# Reading an Interface: Swaps in a Minibinder for a DUF695 Domain

The target is a DUF695 domain-containing protein.

Target sequence: MSDELPSGWDAWSEEPTRLVLVYRPDVFDAGEFPAPCLPTLYVTKGSRDRRPGRPDPDADDPWHVTLYLEPEIEGVTAVYDDRDAALGGALDLARDFAAGEFDYRSWYQVPRPAYLDRLDELTGRGT

Starting minibinder sequence: QSRFDFLVEFAQRRLGLSEHEAQQVAWEFYVDWDLEPEEAYRMSDDEFIELFLQYYRMWLRRR

The two are predicted to dock like this:
């Protein structure tokens, strides 16, 4: 899985009904920024709620792909009928993000210049 | 104040964590238990803290 991920993306968690990808942990998790700055992509069947004691997703539940930047800053979300479609969509989204295709500054209500400038450098956006 | 920022402040003040440590564990809590933001905001402060502390105890064991 990790060898097939778009440039800059790494797998944080891999489970049958849940995949979590993070962007550039060498920069955000252990580098010049703290972990909340990690762009994080969720691929989940049914509810995202994975607290202990929660039931497994139903066979008919759709798959959700959601990109977050900082916590509670939701950027892109999409819904798919099955796992293969969701994985394909997630890889496309991850690739497009790393290629600077999203106007992620528009997702913020207040300035985050140090973080967003660094993100532009990594994705090539604004060059 | 966001619920995430509230939690980071709590972890620093009441658990004695550095800002870096508080941010790390709060972020891992959000990622691992995959809380919907709307549900987090519906919880009382005490309920949210109790949930986080359950996660924190497990997190300490895994370190």
């Amino acid at each position: 899985m990790s060898d097939e991920l778009p440039s800059g993306w790494d797998a944080w968690s891999e489970e049958p009904t849940r995949l979590v990808l993070v962007y550039r942990p060498d920069v955000f998790d252990a580098g010049e920024f703290p972990a909340p700055c990690l762009p994080t992509l969720y691929v989940t069947k049914g509810s995202r709620d994975r607290r202990p004691g929660r039931p497994d997703p139903d066979a008919d539940d759709p798959w959700h792909v959601t990109l977050y930047l900082e916590p509670e800053i939701e950027g892109v979300t999409a819904v798919y009928d099955d796992r293969d479609a969701a994985l394909g969509g997630a890889l496309d989204l991850a690739r497009d993000f790393a290629a600077g295709e999203f106007d992620y500054r528009s997702w913020y209500q207040v300035p985050r210049p140090a973080y967003l400038d660094r993100l532009d450098e990594l994705t090539g956006r604004g060059t | 104040q966001s619920r995430f920022d509230f939690l980071v402040e709590f972890a620093q003040r009441r658990l004695g964590l550095s800002e870096h440590e508080a941010q790390q564990v709060a972020w891992e809590f959000y990622v691992d238990w995959d809380l919907e933001p709307e549900e987090a905001y519906r919880m009382s402060d005490d309920e949210f803290i109790e949930l986080f502390l359950q996660y924190y105890r497990m997190w300490l064991r895994r370190r």

Every structure and every binding effect described here is computed; nothing was measured.

## Helix 1 and helix 2 against the target's prolines and Trp12

The starting design is the first reference. What happens to the mutant Phe4→Tyr + Glu28→Asp + Glu36→Ala, with one swap in helix 1, one in helix 2 and one in the loop before helix 3?

It is predicted to weaken binding by a large margin, so the reference stays. In the reference, Phe4 rests against the target's Pro36 and Pro71, and its backbone hydrogen-bonds to the target's Glu72. Glu28 lies against the target's Trp12, and Glu36 forms a salt bridge with the target's Arg48. The mutant's binding mode cannot be predicted with confidence, so there are no new contacts to compare. Tyrosine's added hydroxyl may suit the greasy proline surface less well, but the three swaps cannot be separated.

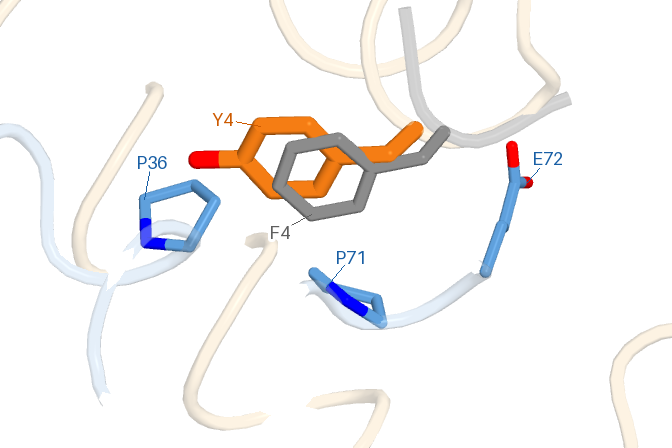
Close-up of Phe4→Tyr, with the old side chain gray, the new one orange and the target's Pro36, Pro71 and Glu72 blue. The close-ups each come from a single predicted structure, whose polar contacts are dashed; the text follows the consensus of the predictions, so the two can differ.

Trp27 is in the middle of helix 2. How does the reference respond to Arg3→Lys + Trp27→Phe + Leu51→His?

This mutant is computed to be strongly unfavorable, and the reference is unchanged. Trp27 touches the target's Trp12, Val22, Ala35, Pro36 and Leu38, a largely nonpolar patch. Arg3 offers a backbone hydrogen bond to the target's Glu72, and Leu51 in helix 4 lies against the target's Arg51. Again the model settles on no reliable placement. Phenylalanine is smaller than tryptophan and may fill that patch less fully, though the other two swaps could also matter.

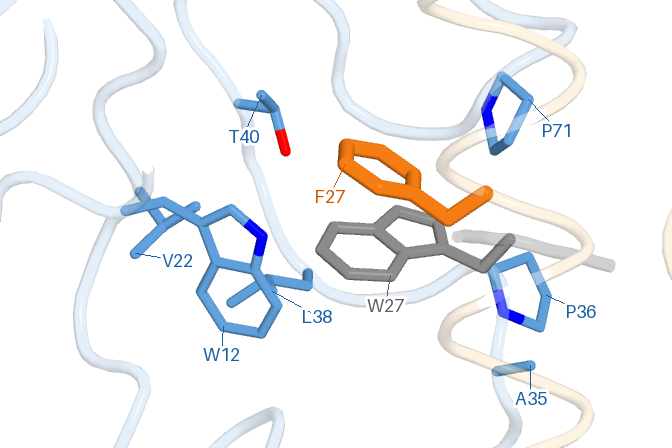
Close-up of Trp27→Phe with the target's Trp12, Val22, Ala35, Pro36 and Leu38.

Gln24, also in helix 2, has only a light contact with the target's Asp29 and Ala35. What does the single swap Gln24→Tyr do?

Binding is predicted to weaken greatly, and the swap is not carried forward. Little is lost from Gln24 itself, and without a trustworthy pose for Tyr24 the contacts do not explain the drop. One possibility is that the larger aromatic side chain is too bulky for this spot.

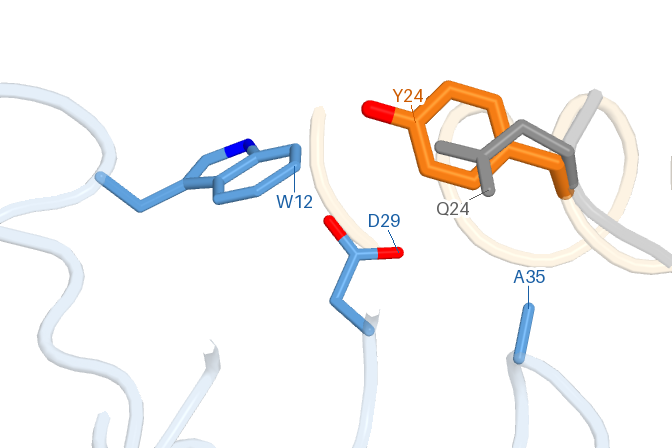
Close-up of Gln24→Tyr with the target's Trp12, Asp29 and Ala35.

## The loop facing Arg48 and its neighboring helices

Asp34 begins the loop after helix 2. What follows from Glu28→Tyr + Asp34→Trp + Leu51→Glu?

The mutant is predicted to weaken binding, plainly but not drastically, so the reference holds. Asp34 had salt bridges to the target's Arg18 and Arg48; Trp34 instead leans on the target's Tyr42, Arg48 and Tyr68. Tyr28 still covers the target's Trp12, and Glu51 gains a salt bridge to the target's Arg51. Elsewhere, Arg3 loses its backbone hydrogen bond to the target's Glu72, and Tyr41 no longer lies against that residue. Tryptophan's bulk may sit poorly in this loop, but no swap is isolated.

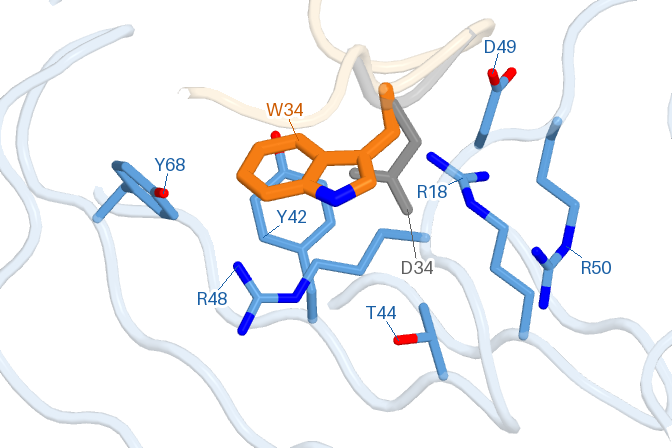
Close-up of Asp34→Trp with the target's Arg18, Tyr42, Arg48, Arg50 and Tyr68.

Can helix 2 and helix 3 accept Gln23→Lys + Val31→Ile + Glu39→Arg?

The combination is computed to be highly unfavorable, and the reference remains. Gln23 rests on the target's Pro34 and Pro36. Val31 touches the target's Trp12 and makes a backbone hydrogen bond to the target's Arg18. Glu39 pairs with the target's Arg51, despite having the like-charged Asp49 nearby. The mutant's pose is too uncertain to show what replaces these contacts. Arg39 would probably repel the target's Arg51, a plausible cost that this mixed mutant cannot prove.

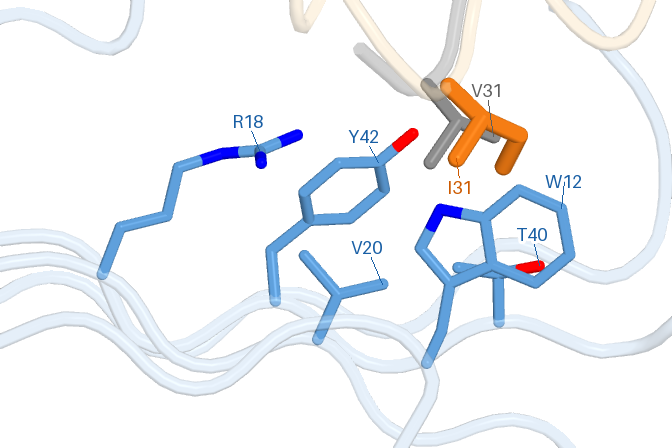
Close-up of Val31→Ile with the target's Trp12, Arg18, Val20, Thr40 and Tyr42.

Tyr41 in helix 3 both hydrogen-bonds to and lies against the target's Glu72. What if the only swap is Tyr41→Leu?

There is essentially no predicted change in binding, and the reference is kept. Leu41 holds no steady contact with the target, as might be expected of a side chain that cannot hydrogen-bond. The model also loses Asp32's hydrogen bond to the target's Trp12, Trp33's backbone pairing with the target's Arg50 and Asp34's salt bridge to the target's Arg18. In return, Tyr30 moves against the target's Glu72 and Met58 against the target's Pro52. These gains may offset the losses.

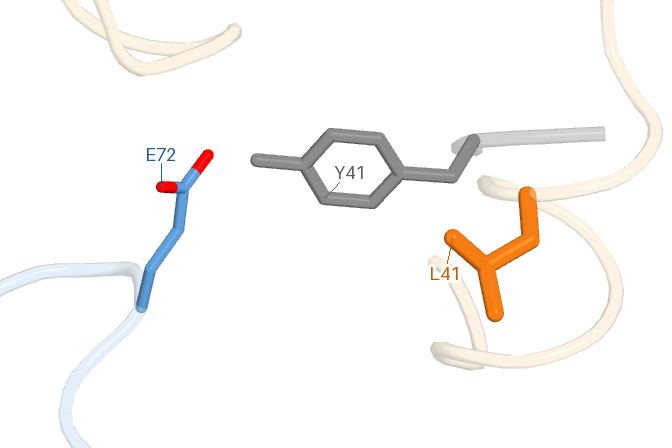
Close-up of Tyr41→Leu with the target's Glu72.

## Loop positions 34 and 36

Return to Asp34, with its salt bridges to the target's Arg18 and Arg48. What does Asp34→Gly do by itself?

This swap is predicted to strengthen binding, and the mutant becomes the new reference. Both salt bridges disappear, leaving Gly34 only lightly in touch with the target's Arg18, Arg48, Asp49 and Arg50. Meanwhile, Leu35 gains a backbone hydrogen bond to the target's Arg48, and Val31 shifts its contact from the target's Trp12 to its Tyr42. Glycine is small and flexible, which may let the neighboring residues settle better.

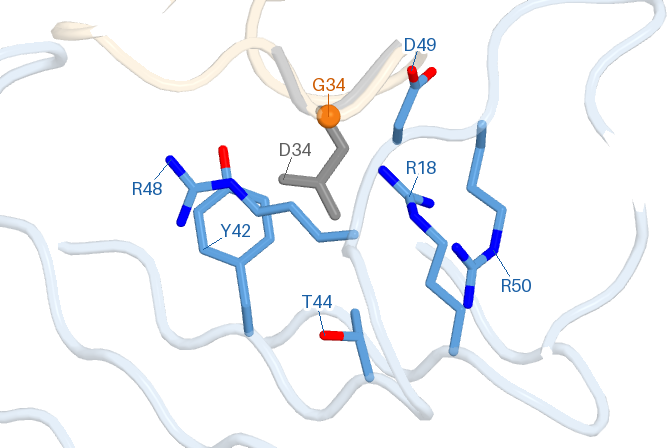
Close-up of Asp34→Gly with the target's Arg18, Tyr42, Arg48, Asp49 and Arg50.

With Gly34 in place, Glu36 lies against the target's Arg48. What does Glu36→Ile change?

Binding is computed to stay about the same, so the swap is not adopted. Ile36 still leans on the target's Arg48. Val31 loses its contact with the target's Tyr42, and the binder's Glu38 comes near the like-charged Glu74 of the target. The retained contact suggests that a negative charge is not essential at position 36.

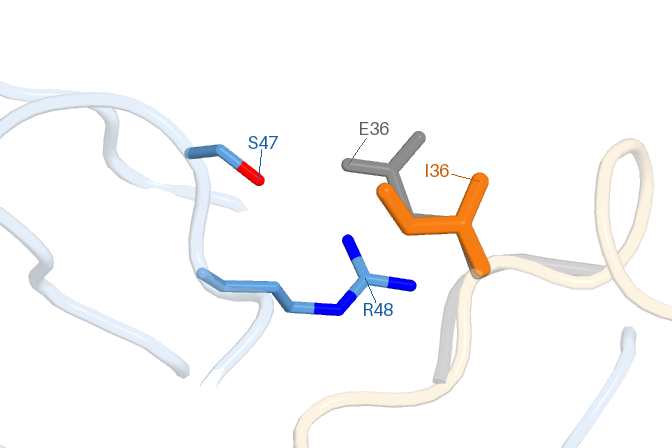
Close-up of Glu36→Ile with the target's Ser47 and Arg48.

What about leucine at the same position, combined with two helix 4 swaps: Glu36→Leu + Leu51→Asp + Gln54→Ala?

The trio is computed to be favorable, a plain improvement, and becomes the reference. Leu36 touches the target's Arg48 and also its Asp49. Asp51 replaces Leu51's nonpolar contact with a salt bridge to the target's Arg51, a sensible match of opposite charges. Position 54 has no steady target contact before or after. Val31 now reaches the target's Trp12 and Thr40, while Asp32 exchanges a hydrogen bond to the target's Trp12 for contact against it. Credit belongs to the set, not to any one swap.

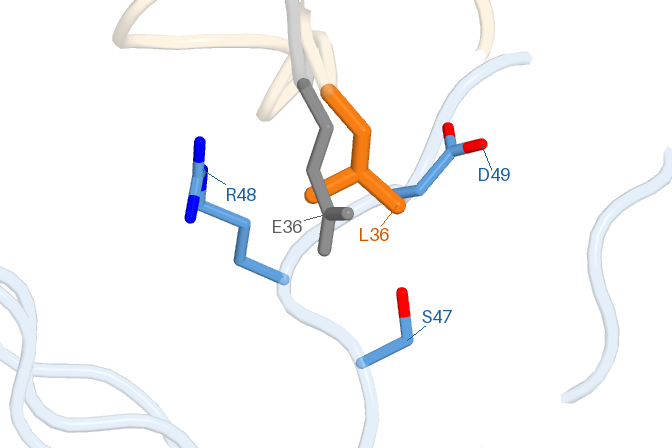
Close-up of Glu36→Leu with the target's Ser47, Arg48 and Asp49.

## The Glu72 edge and the loop beside it

Helix 1 meets the target near Glu72. How does the mutant Arg3→Lys + Phe4→Met + Gln24→Leu compare with the reference?

It is predicted to weaken binding, and none of its swaps is kept. Lys3 preserves the backbone hydrogen bond to the target's Glu72. Met4 still covers the target's Pro36 and Pro71, but position 4 loses its own backbone hydrogen bond to Glu72. Leu24 has the same slight contact with the target's Ala35 as before. Farther along, Asp32 trades its salt bridge and backbone hydrogen bond to the target's Arg50 for a salt bridge to Arg18, and Tyr41 loses its hydrogen bond to Glu72. Methionine lacks phenylalanine's aromatic ring, which may contribute.

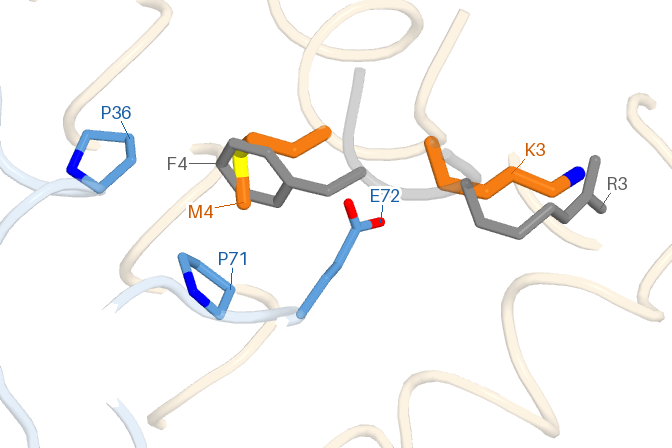
Close-up of Phe4→Met and Arg3→Lys with the target's Pro36, Pro71 and Glu72.

The reference now carries Gly34, Leu36, Asp51 and Ala54. What does Gly34→Asp do in this setting?

A large loss of binding is predicted, and Gly34 stays. Asp34 does regain salt bridges to the target's Arg18 and Arg48, and it touches the target's Tyr42, Arg48 and Arg50. Yet Val31 loses the target's Thr40 and Tyr42, and Asp32 exchanges its contact against the target's Trp12 for a hydrogen bond. The larger, charged side chain may disturb its neighbors by more than its new ion pairs repay.

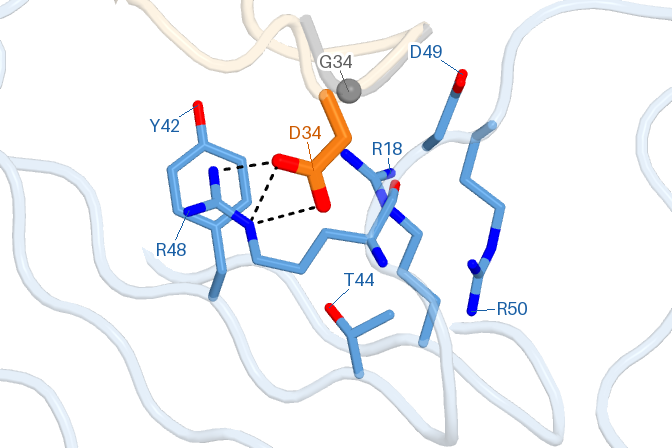
Close-up of Gly34→Asp with the target's Arg18, Tyr42, Arg48, Asp49 and Arg50.

Leu35 makes a backbone hydrogen bond to the target's Arg48 and rests on its Arg51. What is the effect of Ser2→Asn + Leu35→Arg + Leu36→Val?

The mutant is computed to be very unfavorable; the reference does not move. Ser2 has only a faint contact with the target's Glu72, while Leu36 touches the target's Arg48 and Asp49. No dependable pose shows what becomes of these contacts. Arg35 would bring positive charge toward the target's arginines, a likely source of repulsion, but the swaps were made together.

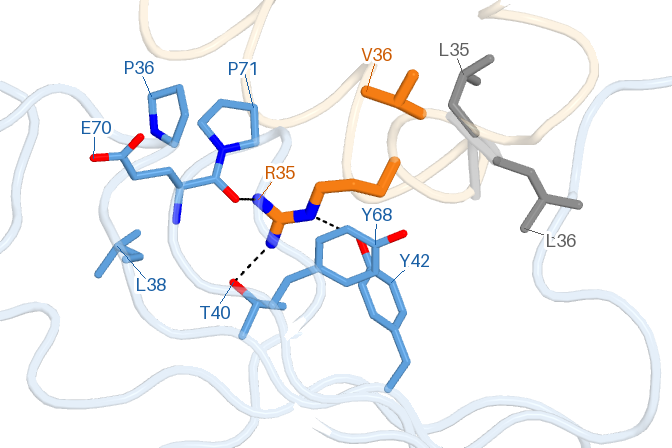
Close-up of Leu35→Arg and Leu36→Val with the target's Pro36, Leu38, Tyr42, Tyr68 and Pro71.

Pro37 opens helix 3 against the target's Tyr68 and Glu72. What happens with Arg3→Lys + Gly34→Ile + Pro37→Ala?

Predicted binding drops sharply, and the reference stands. Lys3 keeps its backbone hydrogen bond to the target's Glu72. Ile34 lies against the target's Arg51, while Ala37 gives up Tyr68 and Glu72 for Asp49. New contacts form from Leu35 to the target's Tyr42 and from Met43 to its Arg51, but Val31 loses Thr40 and Tyr42, and Asp32 loses Trp12. Ile34 is much bulkier than glycine and may contribute to this rearrangement.

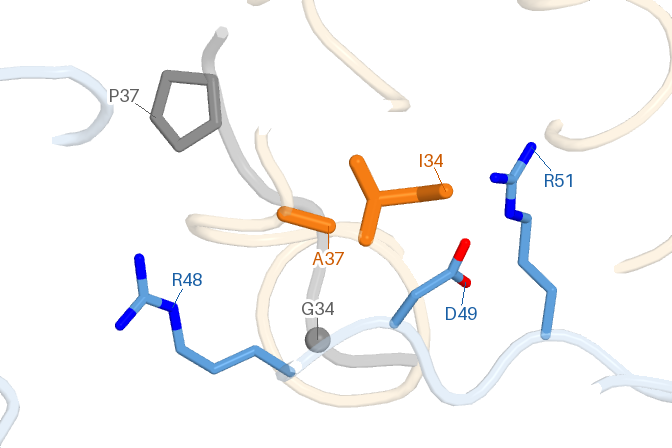
Close-up of Pro37→Ala and Gly34→Ile, the old binder laid onto the new pose, with the target's Arg48, Asp49 and Arg51.

## Helix 1 again, with charges along helices 3 and 4

Suppose the mutant combines Phe4→His + Glu28→Lys + Asp51→Glu. Does it improve on the reference?

No: it is predicted to weaken binding greatly, and it is set aside. Many direct contacts survive. His4 still covers the target's Pro36 and Pro71, Lys28 still lies against its Trp12, and Glu51 keeps the salt bridge to its Arg51. What disappears is position 4's backbone hydrogen bond to the target's Glu72, Val31's contacts with Thr40 and Tyr42, and Asp32's with Trp12. Histidine is more polar than phenylalanine, perhaps a poorer match for the prolines.

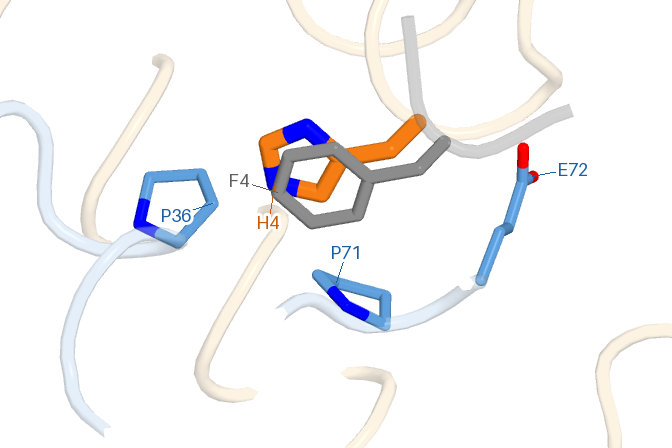
Close-up of Phe4→His with the target's Pro36, Pro71 and Glu72.

Arg3→Lys has appeared only in company so far. What does it do alone?

It is computed to be neither favorable nor unfavorable to any clear degree, and the reference keeps Arg3. Lys3 loses the backbone hydrogen bond and has only a slight contact with the target's Glu72. Around it, Ser2 gains a hydrogen bond to Glu72 and Phe4 comes against it, while Tyr41 withdraws. Both side chains are positively charged, which may help explain the tolerance.

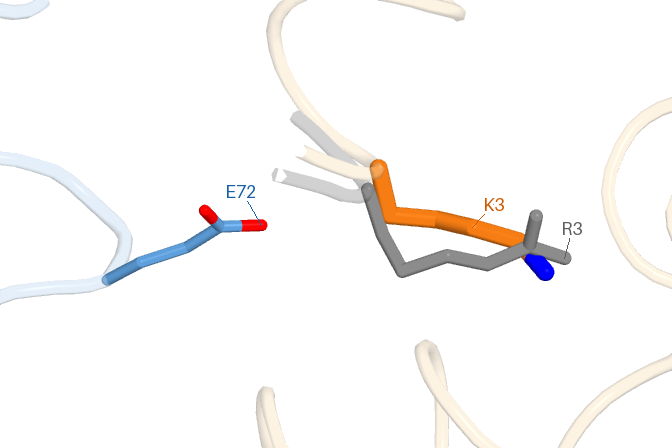
Close-up of Arg3→Lys with the target's Glu72.

Glu39 pairs with the target's Arg51 and Arg54. What does the mutant Phe4→Asn + Tyr30→Arg + Glu39→Leu do?

This one is computed to be markedly unfavorable, leaving the reference in place. Asn4 keeps the target's Pro36 but loses Pro71 and the backbone hydrogen bond to Glu72. Tyr30 had rested on Pro71; Arg30 makes only weak contact there. Leu39 touches the target's Asp49 but cannot form salt bridges, a likely cost. Leu36 gains the target's Tyr42 and Tyr68, yet Val31 loses Trp12 and Thr40. The three swaps remain entangled.

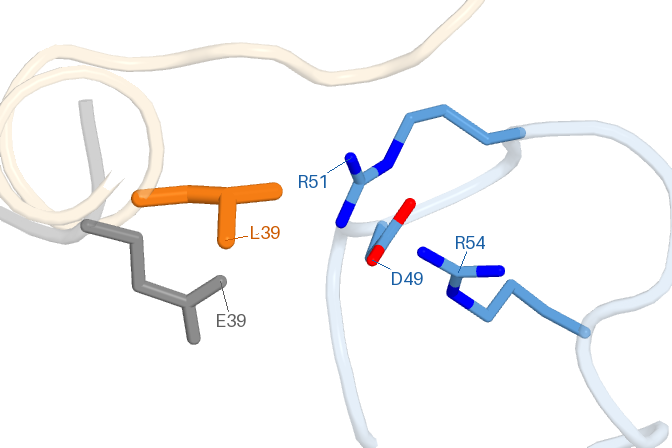
Close-up of Glu39→Leu with the target's Asp49, Arg51 and Arg54.

## The whole interface

The best design overall is the last reference, which carries Asp34→Gly + Glu36→Leu + Leu51→Asp + Gln54→Ala. It is predicted to bind far more strongly than the starting design, with a confidently modelled interface.

Final minibinder sequence: QSRFDFLVEFAQRRLGLSEHEAQQVAWEFYVDWGLLPEEAYRMSDDEFIEDFLAYYRMWLRRR

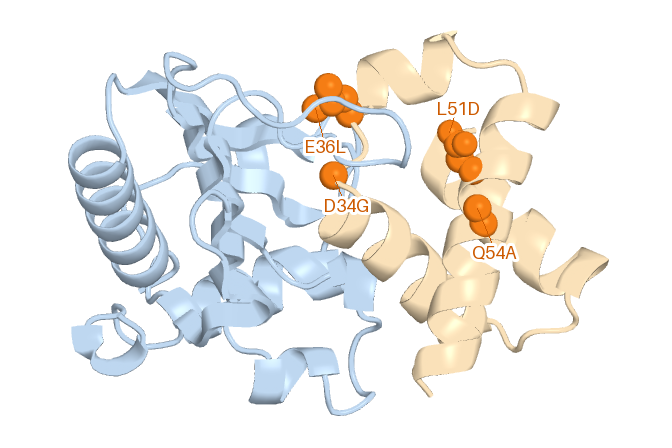
The whole final complex, with the target pale blue, the binder pale orange and the side chains that differ from the start shown as orange spheres.

## What this target wants from a binder

The predictions favor nonpolar and aromatic side chains where helices 1 and 2 meet the target's Trp12, Pro36 and Pro71. Phe4 and Trp27 carry much of that surface. Tyrosine, methionine, histidine and asparagine at position 4 all occur in weaker mutants, but never alone, so the preference for phenylalanine is suggestive. So is that for Trp27, tested only once and in company.

The clearest lesson is at position 34: glycine beats aspartate in both directions, even though aspartate forms more salt bridges. Bulky tryptophan and isoleucine also appear there only in weaker combinations. Next door, Leu35 and Leu36 suit the loop in the final model. Isoleucine at 36 is about neutral against glutamate, while the benefit of leucine is shared with two other swaps.

Near the target's Arg51 and Arg54, acidic Glu39 and Asp51 make sensible partners, and adding positive charge at 39 or 35 looks risky. Position 24 is best kept free of tyrosine, while position 3 tolerates lysine. Above all, the predictions favor judging a swap by the whole interface: a new salt bridge is a poor bargain if its neighbors lose their places.